The surface this nanobody covers on its target, a RimI-like ribosomal protein S18 acetylase from Bacillales, is formed mainly by the end of a helix, the loop that follows it, and a second loop presenting proline, leucine and tyrosine side chains. A lysine from a strand and part of another helix complete the site. Nothing here is measured: both the structures and the effects on binding are computed predictions.

Target sequence: MEEVRIVNDLTDVDWEELQSLFHAVGWDRPSAEKLKIAFTSSYLVSLAYLDGKLIGCGRVISDGQFYGSIYDVIVHPLYQGNKIGKKVMDNILHKMSDIPFIHLTATHGKEGFYNKLGLRKHKTAMARYLDANKEKEYLE

Starting nanobody: QVQLVESGGGLVQAGGSLRLSCAASGFTLSKYEAYWYRQAPGKEREWVAAINEDGSRTEYADSVKGRFTISRDNAKNTVYLQMNSLKPEDTAVYYCYVVDRSPYWGQGTQVTVSA

Residues are numbered sequentially along each chain, without an antibody numbering scheme. At the start, binder Glu33, Ala50, Arg57 and Glu59 surround target Leu78, while binder Tyr97, Val99 and Pro103 in CDR3 gather around target His23. Binder Tyr37, in the framework, hydrogen bonds to the target backbone at Ala24, Val25 and Gly26. Each mutant is built on and compared with the template, the best design so far.

Arginine 57 to isoleucine, with arginine 101 to serine, is predicted to compromise binding. In CDR2, Arg57 forms a salt bridge with target Glu2 and lies against Leu78 and Tyr79, whereas the shorter isoleucine only grazes Leu78. In CDR3, serine gives up most of the contact with target Glu16. Gains elsewhere, including a salt bridge from binder Arg45 to target Asp28, apparently do not compensate.

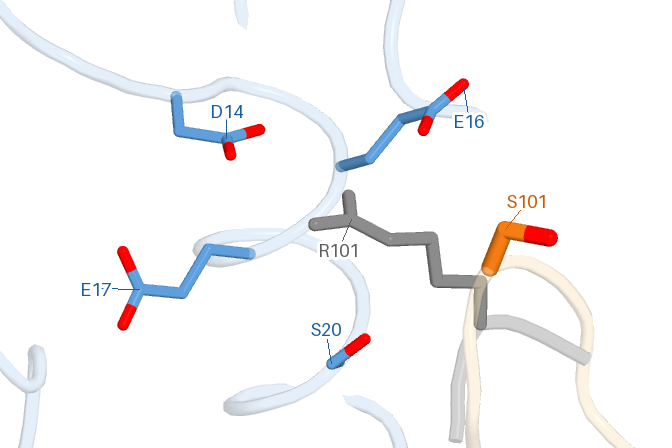
Arginine 101 to serine, with the old side chain gray, the new one orange, and target Asp14, Glu16, Glu17 and Ser20 blue. In every panel, a dashed line is a polar contact in that particular model; some don't hold up in repeat predictions, and the text doesn't count them.

The modeled complex suggests that glutamate 59 to leucine, with arginine 101 to tyrosine, greatly loosens binding. In the template, CDR2 residue Glu59 rests on target Leu78, and binder Arg101 on target Glu16. Leucine might seem a natural partner for Leu78, but the mutant cannot be placed reliably on the target, so its contacts offer no explanation.

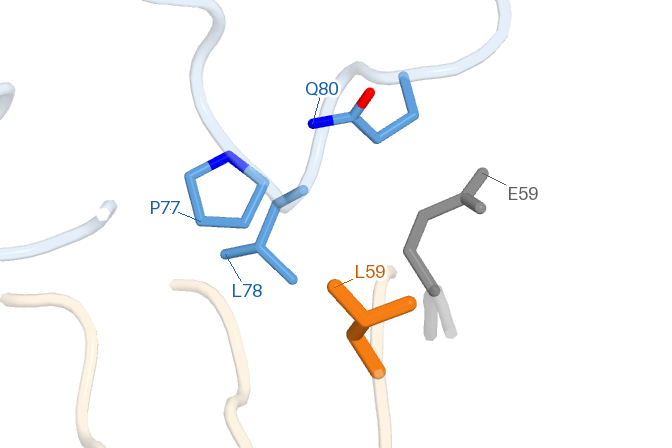
Glutamate 59 to leucine, beside target Pro77, Leu78 and Gln80.

What alanine 50 to tyrosine and arginine 101 to tryptophan do to predicted binding is weaken it severely. Both add bulky rings, one where CDR2 residue Ala50 meets target Leu78 and the other where Arg101 meets target Glu16. No dependable pose emerges, although crowding in the space that held alanine's methyl group is a plausible cause.

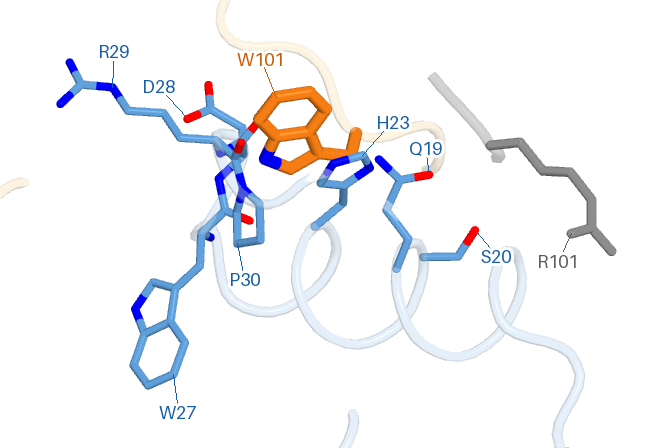
Arginine 101 to tryptophan, overlaid on the template's pose, with target Gln19, Ser20, His23, Trp27 and Arg29.

Arginine 57 to valine, with arginine 101 to asparagine, appears to compromise binding in the prediction. The arginines reach target Glu2, Leu78 and Tyr79 from position 57 and target Glu16 from position 101. The mutant's placement is uncertain, but valine, like isoleucine, may be too short to reach Tyr79.

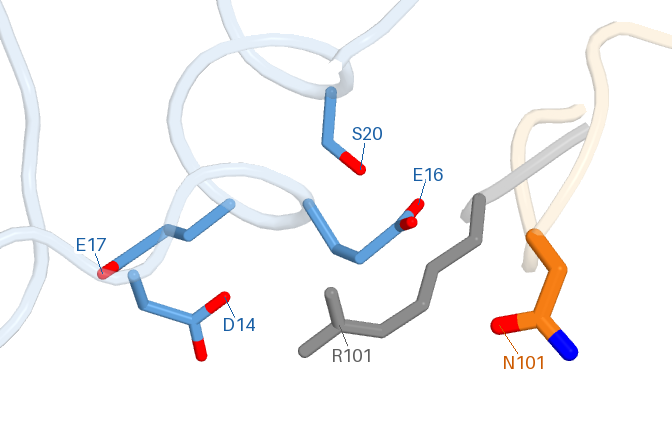
Arginine 101 to asparagine, near target Asp14, Glu16, Glu17 and Ser20.

Modeling suggests that tyrosine 97 to phenylalanine, with arginine 101 to serine, leaves binding about the same. Without the hydroxyl, position 97 loses its hydrogen bond to the backbone of target His23, but its ring stays against that residue. Ser101 only brushes target Glu16, and the salt bridge from binder Arg57 to target Glu2 also disappears, so none of the lost contacts seems essential. The starting design remains the template.

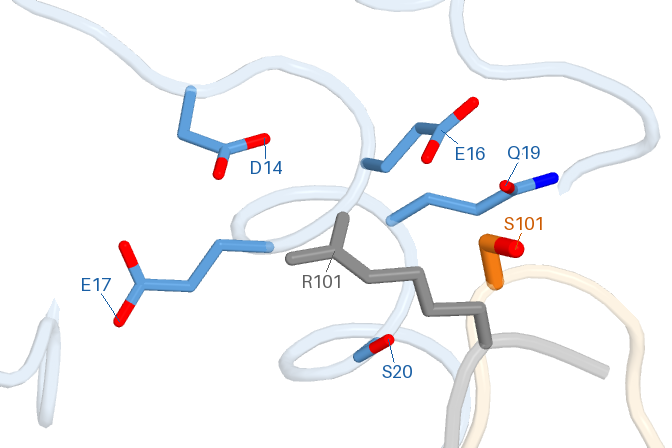
Arginine 101 to serine, with target Asp14, Glu16, Glu17, Gln19 and Ser20.

The computed effect of threonine 58 to tryptophan, with arginine 101 to asparagine, is to strengthen binding. Position 58 in CDR2 hardly meets target Leu78 with either side chain, and Asn101 trades firm contact with target Glu16 for glancing ones with Glu16, Gln19, Ser20 and His23. These contacts do not explain the gain. Both replacements enter the template.

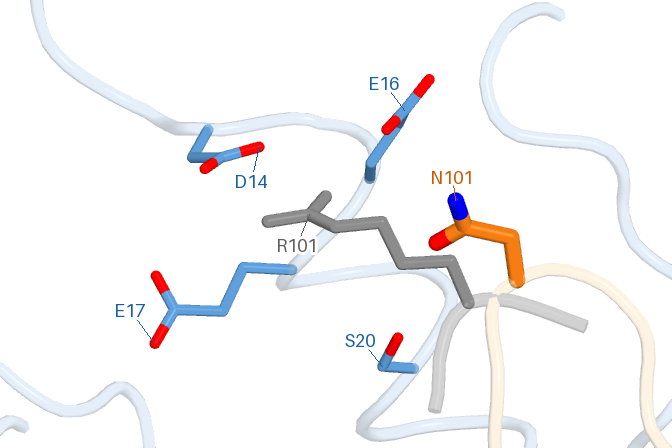
Arginine 101 to asparagine, shown with target Asp14, Glu16, Glu17 and Ser20.

Glutamate 33 to glycine, with tyrosine 35 to histidine, is predicted to compromise binding badly. In CDR1, Glu33 forms a salt bridge with target Lys53, hydrogen bonds to His76 and touches Leu78, while binder Tyr35 lies on target Ala24 and Pro77. The mutant has no trustworthy pose. Glycine cannot supply those side-chain interactions, which may explain the loss, though the more polar histidine could contribute.

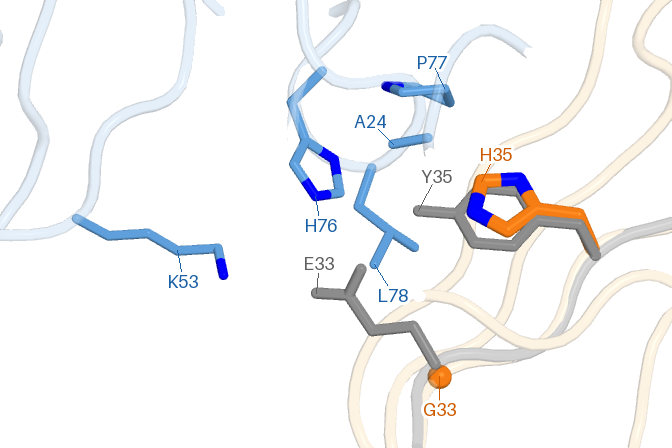
Glutamate 33 to glycine and tyrosine 35 to histidine, overlaid on the template's pose, with target Ala24, Lys53, His76, Pro77 and Leu78.

The modeled complex suggests that asparagine 52 to serine, with asparagine 101 to serine, makes little difference to binding. Position 52 in CDR2 skims target Leu78 before and after, and position 101 goes from faint contacts to none that persist. Binder Glu59 gains contact with target Pro77, while binder Glu44 loses its packing against target Tyr138. Both replaced side chains seem peripheral, and the template is kept.

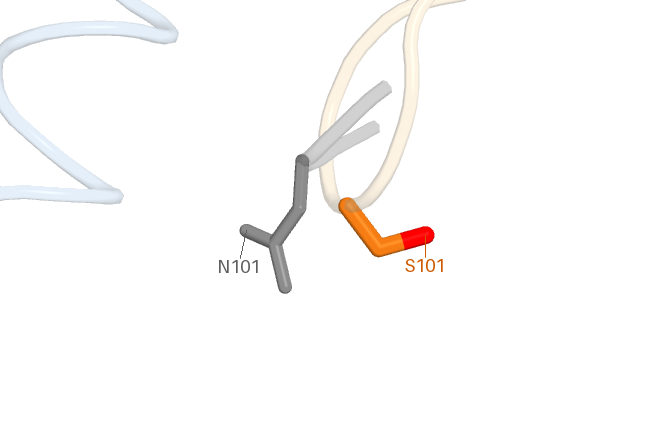
Asparagine 101 to serine, with the template overlaid on the mutant's pose and no target residue near enough to draw.

What glutamate 59 to tyrosine and proline 103 to histidine do to expected binding is weaken it sharply. In the template, Glu59 touches target Leu78, and Pro103 sits against target His23 and Asp28. With the mutant's position unresolved, the cause is a guess: tyrosine may fit poorly beside Leu78, or CDR3 may need proline's rigidity.

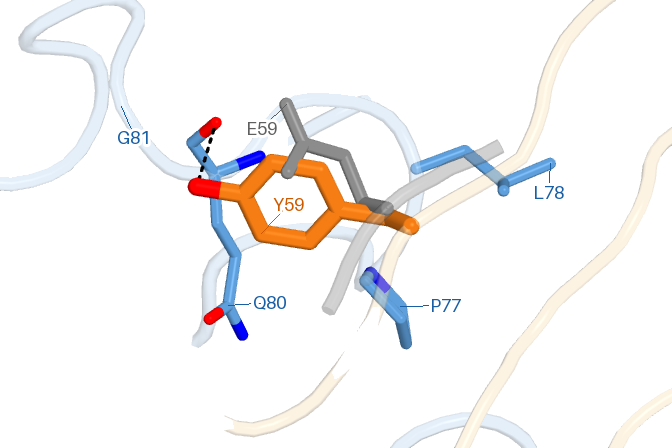
Glutamate 59 to tyrosine, beside target Pro77, Leu78, Gln80 and Gly81.

Tyrosine 35 to phenylalanine, with asparagine 101 to arginine, appears to boost binding in the prediction. Phe35 keeps the contacts with target Ala24 and Pro77 and adds His76, while the restored Arg101 forms a salt bridge with target Glu16. Binder Val99 loses touch with target Ala24. Either the less polar ring on a largely nonpolar patch or the charge pair could be responsible, and both replacements are carried forward.

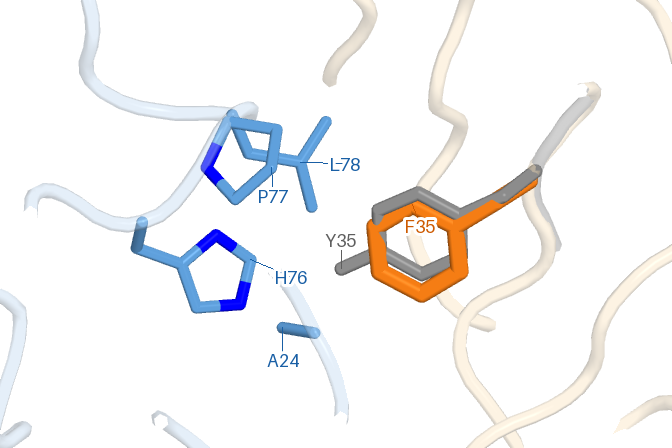
Tyrosine 35 to phenylalanine, among target Ala24, His76, Pro77 and Leu78.

Modeling suggests that asparagine 52 to isoleucine, with tyrosine 97 to glutamate, loosens binding a great deal. Asn52 makes only marginal contact with target Leu78, but Tyr97 lies against target His23 and bonds to its backbone. No reliable complex results. Glutamate removes the ring that phenylalanine preserves and may put a negative charge near target Asp28, although Ile52 could share the blame.

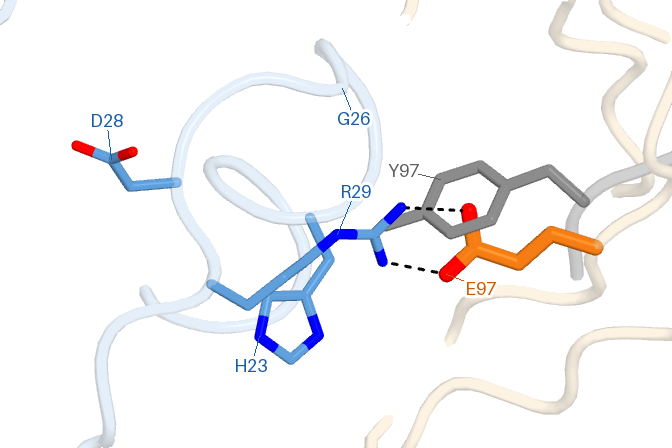
Tyrosine 97 to glutamate, with target His23, Gly26, Asp28 and Arg29.

The predicted effect of arginine 57 to aspartate, with proline 103 to arginine, is to weaken binding greatly. In this template, Arg57 lies along target Leu78 and Tyr79 and hydrogen bonds to the Leu78 backbone, while Pro103 meets target His23 and Asp28. The mutant's pose is too uncertain to read, but lost reach at 57 and lost rigidity at 103 both fit the earlier results.

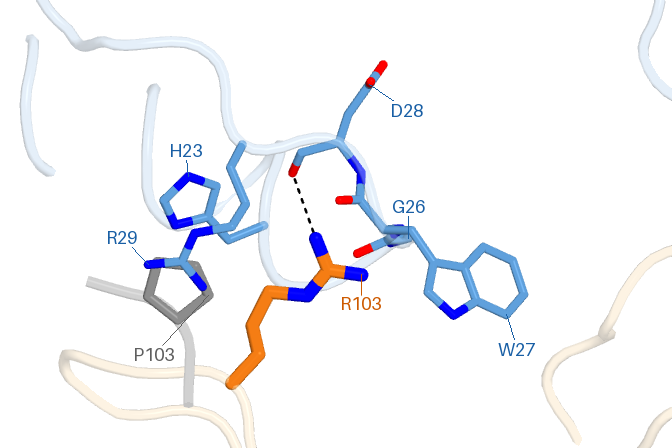
Proline 103 to arginine, near target His23, Gly26, Trp27, Asp28 and Arg29.

Phenylalanine 35 to isoleucine, with tyrosine 97 to tryptophan, is predicted to boost binding. Ile35 gives up target His76 but still covers Ala24 and Pro77. Trp97 keeps the packing and hydrogen bond at target His23, and its larger ring extends to Gly26 and Asp28. Nearby, binder Asp100 gains a hydrogen bond to target Ser20 and binder Val99 shifts from target His23 to Ala24, while binder Pro103 leaves His23 and Arg101 loses its salt bridge. Broader coverage of the target loop may underlie the gain, though neither replacement is tested alone. Both join the template.

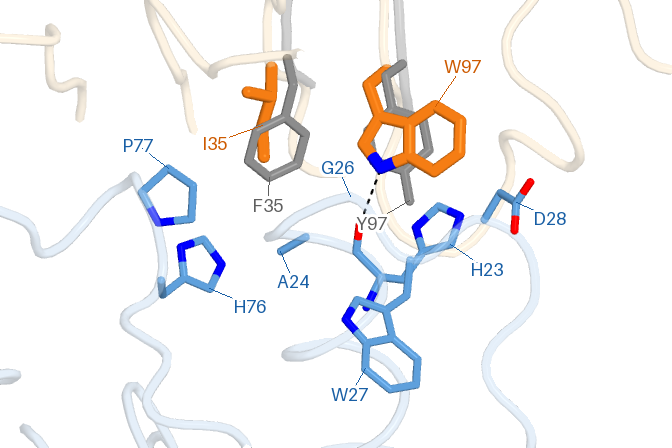
Phenylalanine 35 to isoleucine and tyrosine 97 to tryptophan, with target His23, Ala24, Gly26, Asp28, His76 and Pro77.

The modeled complex suggests that isoleucine 51 to methionine, with glutamate 59 to tryptophan, loosens binding severely. In the template's CDR2, Ile51 scarcely reaches target Leu78, whereas Glu59 rests against it. The mutant finds no convincing placement, but another large loss involving position 59 points toward a preference for glutamate there.

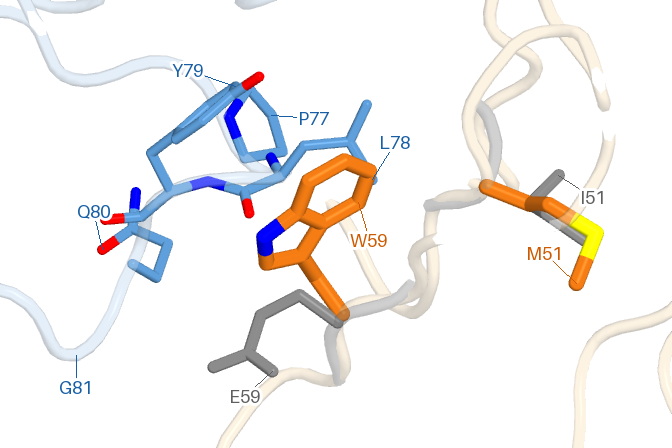
Isoleucine 51 to methionine and glutamate 59 to tryptophan, overlaid on the template's pose, with target Pro77 through Gly81.

What arginine 57 to glutamine and serine 102 to phenylalanine do to computed binding is weaken it greatly. Gln57 hydrogen bonds to the backbone of target Leu78 but lacks arginine's contact with Tyr79. In CDR3, the backbone of Ser102 bonds to target His23, whereas Phe102 makes no lasting contact. Binder Tyr37 exchanges its bonds to target Gly26 and Val25 for one to His23, and binder Ile35 leaves target Pro77. The interface seems to slip, despite a new salt bridge from binder Arg45 to target Asp28.

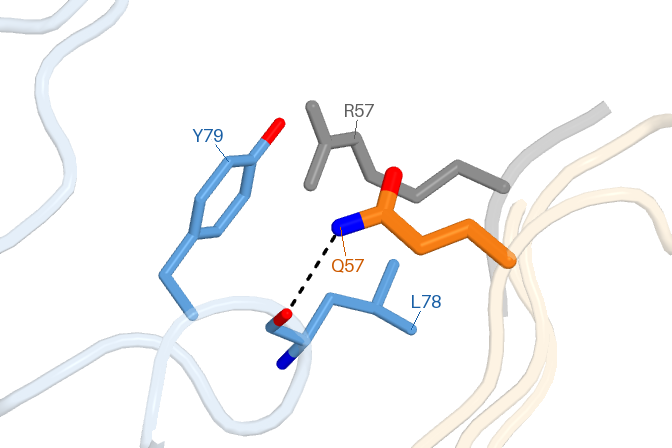
Arginine 57 to glutamine, beside target Leu78 and Tyr79.

Glutamate 59 to glutamine, with aspartate 100 to histidine, is expected to compromise binding severely. Gln59 keeps target Leu78 and adds contact with Pro77 and a hydrogen bond to the Gln80 backbone. In CDR3, His100 still bonds to target Ser20 but loses the packing there and the backbone bond to His23. Again binder Tyr37 shifts from target Val25 and Gly26 toward His23, and binder Ile35 loses target Pro77, suggesting that local gains cannot offset a displaced center.

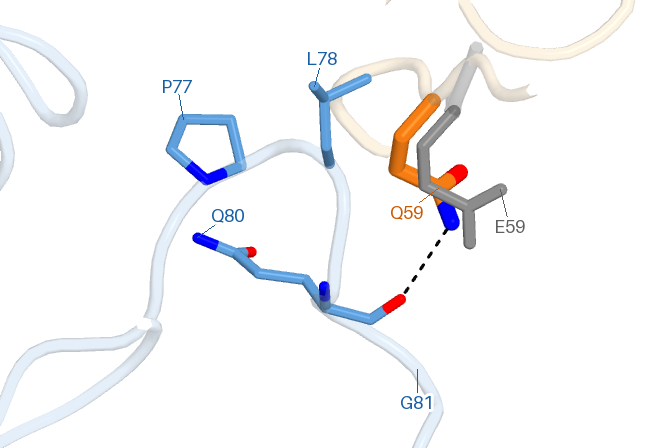
Glutamate 59 to glutamine, with target Pro77, Leu78, Gln80 and Gly81.

The best design overall carries tyrosine 35 to isoleucine, threonine 58 to tryptophan and tyrosine 97 to tryptophan, with position 101 back at arginine. It is predicted to bind far better than the start, and its interface is modeled with confidence.

Final nanobody: QVQLVESGGGLVQAGGSLRLSCAASGFTLSKYEAIWYRQAPGKEREWVAAINEDGSRWEYADSVKGRFTISRDNAKNTVYLQMNSLKPEDTAVYYCWVVDRSPYWGQGTQVTVSA

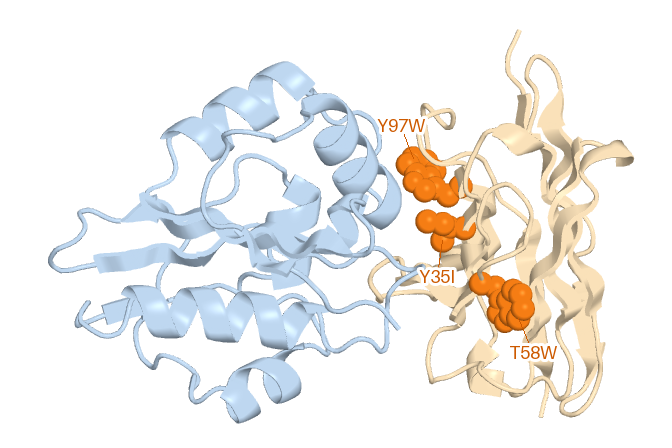
The whole final complex, with the target pale blue, the binder pale orange and side chains that differ from the start as orange spheres.

Against this target, the predictions favor a binder with an aromatic residue at 97, tryptophan in the best design, to cover target His23, Gly26 and Asp28, and a nonpolar one at 35 over target Ala24 and Pro77. They favor keeping binder Tyr37 bonded to the target backbone from Ala24 to Gly26, and binder Glu33 paired with target Lys53. Around target Leu78 and Tyr79, the preferred binder residues are a small Ala50, a long Arg57 and Glu59. Binder Trp58 accompanies a gain without a clear contact, and position 101 accepts arginine, asparagine or serine.

Because replacements come in pairs, the warnings are inferences. The predictions disfavor removing Glu33, adding bulk at 50, shortening Arg57, replacing Glu59 even with glutamine, putting an acid at 97, or disturbing Asp100, Ser102 and Pro103 in the binder's CDR3.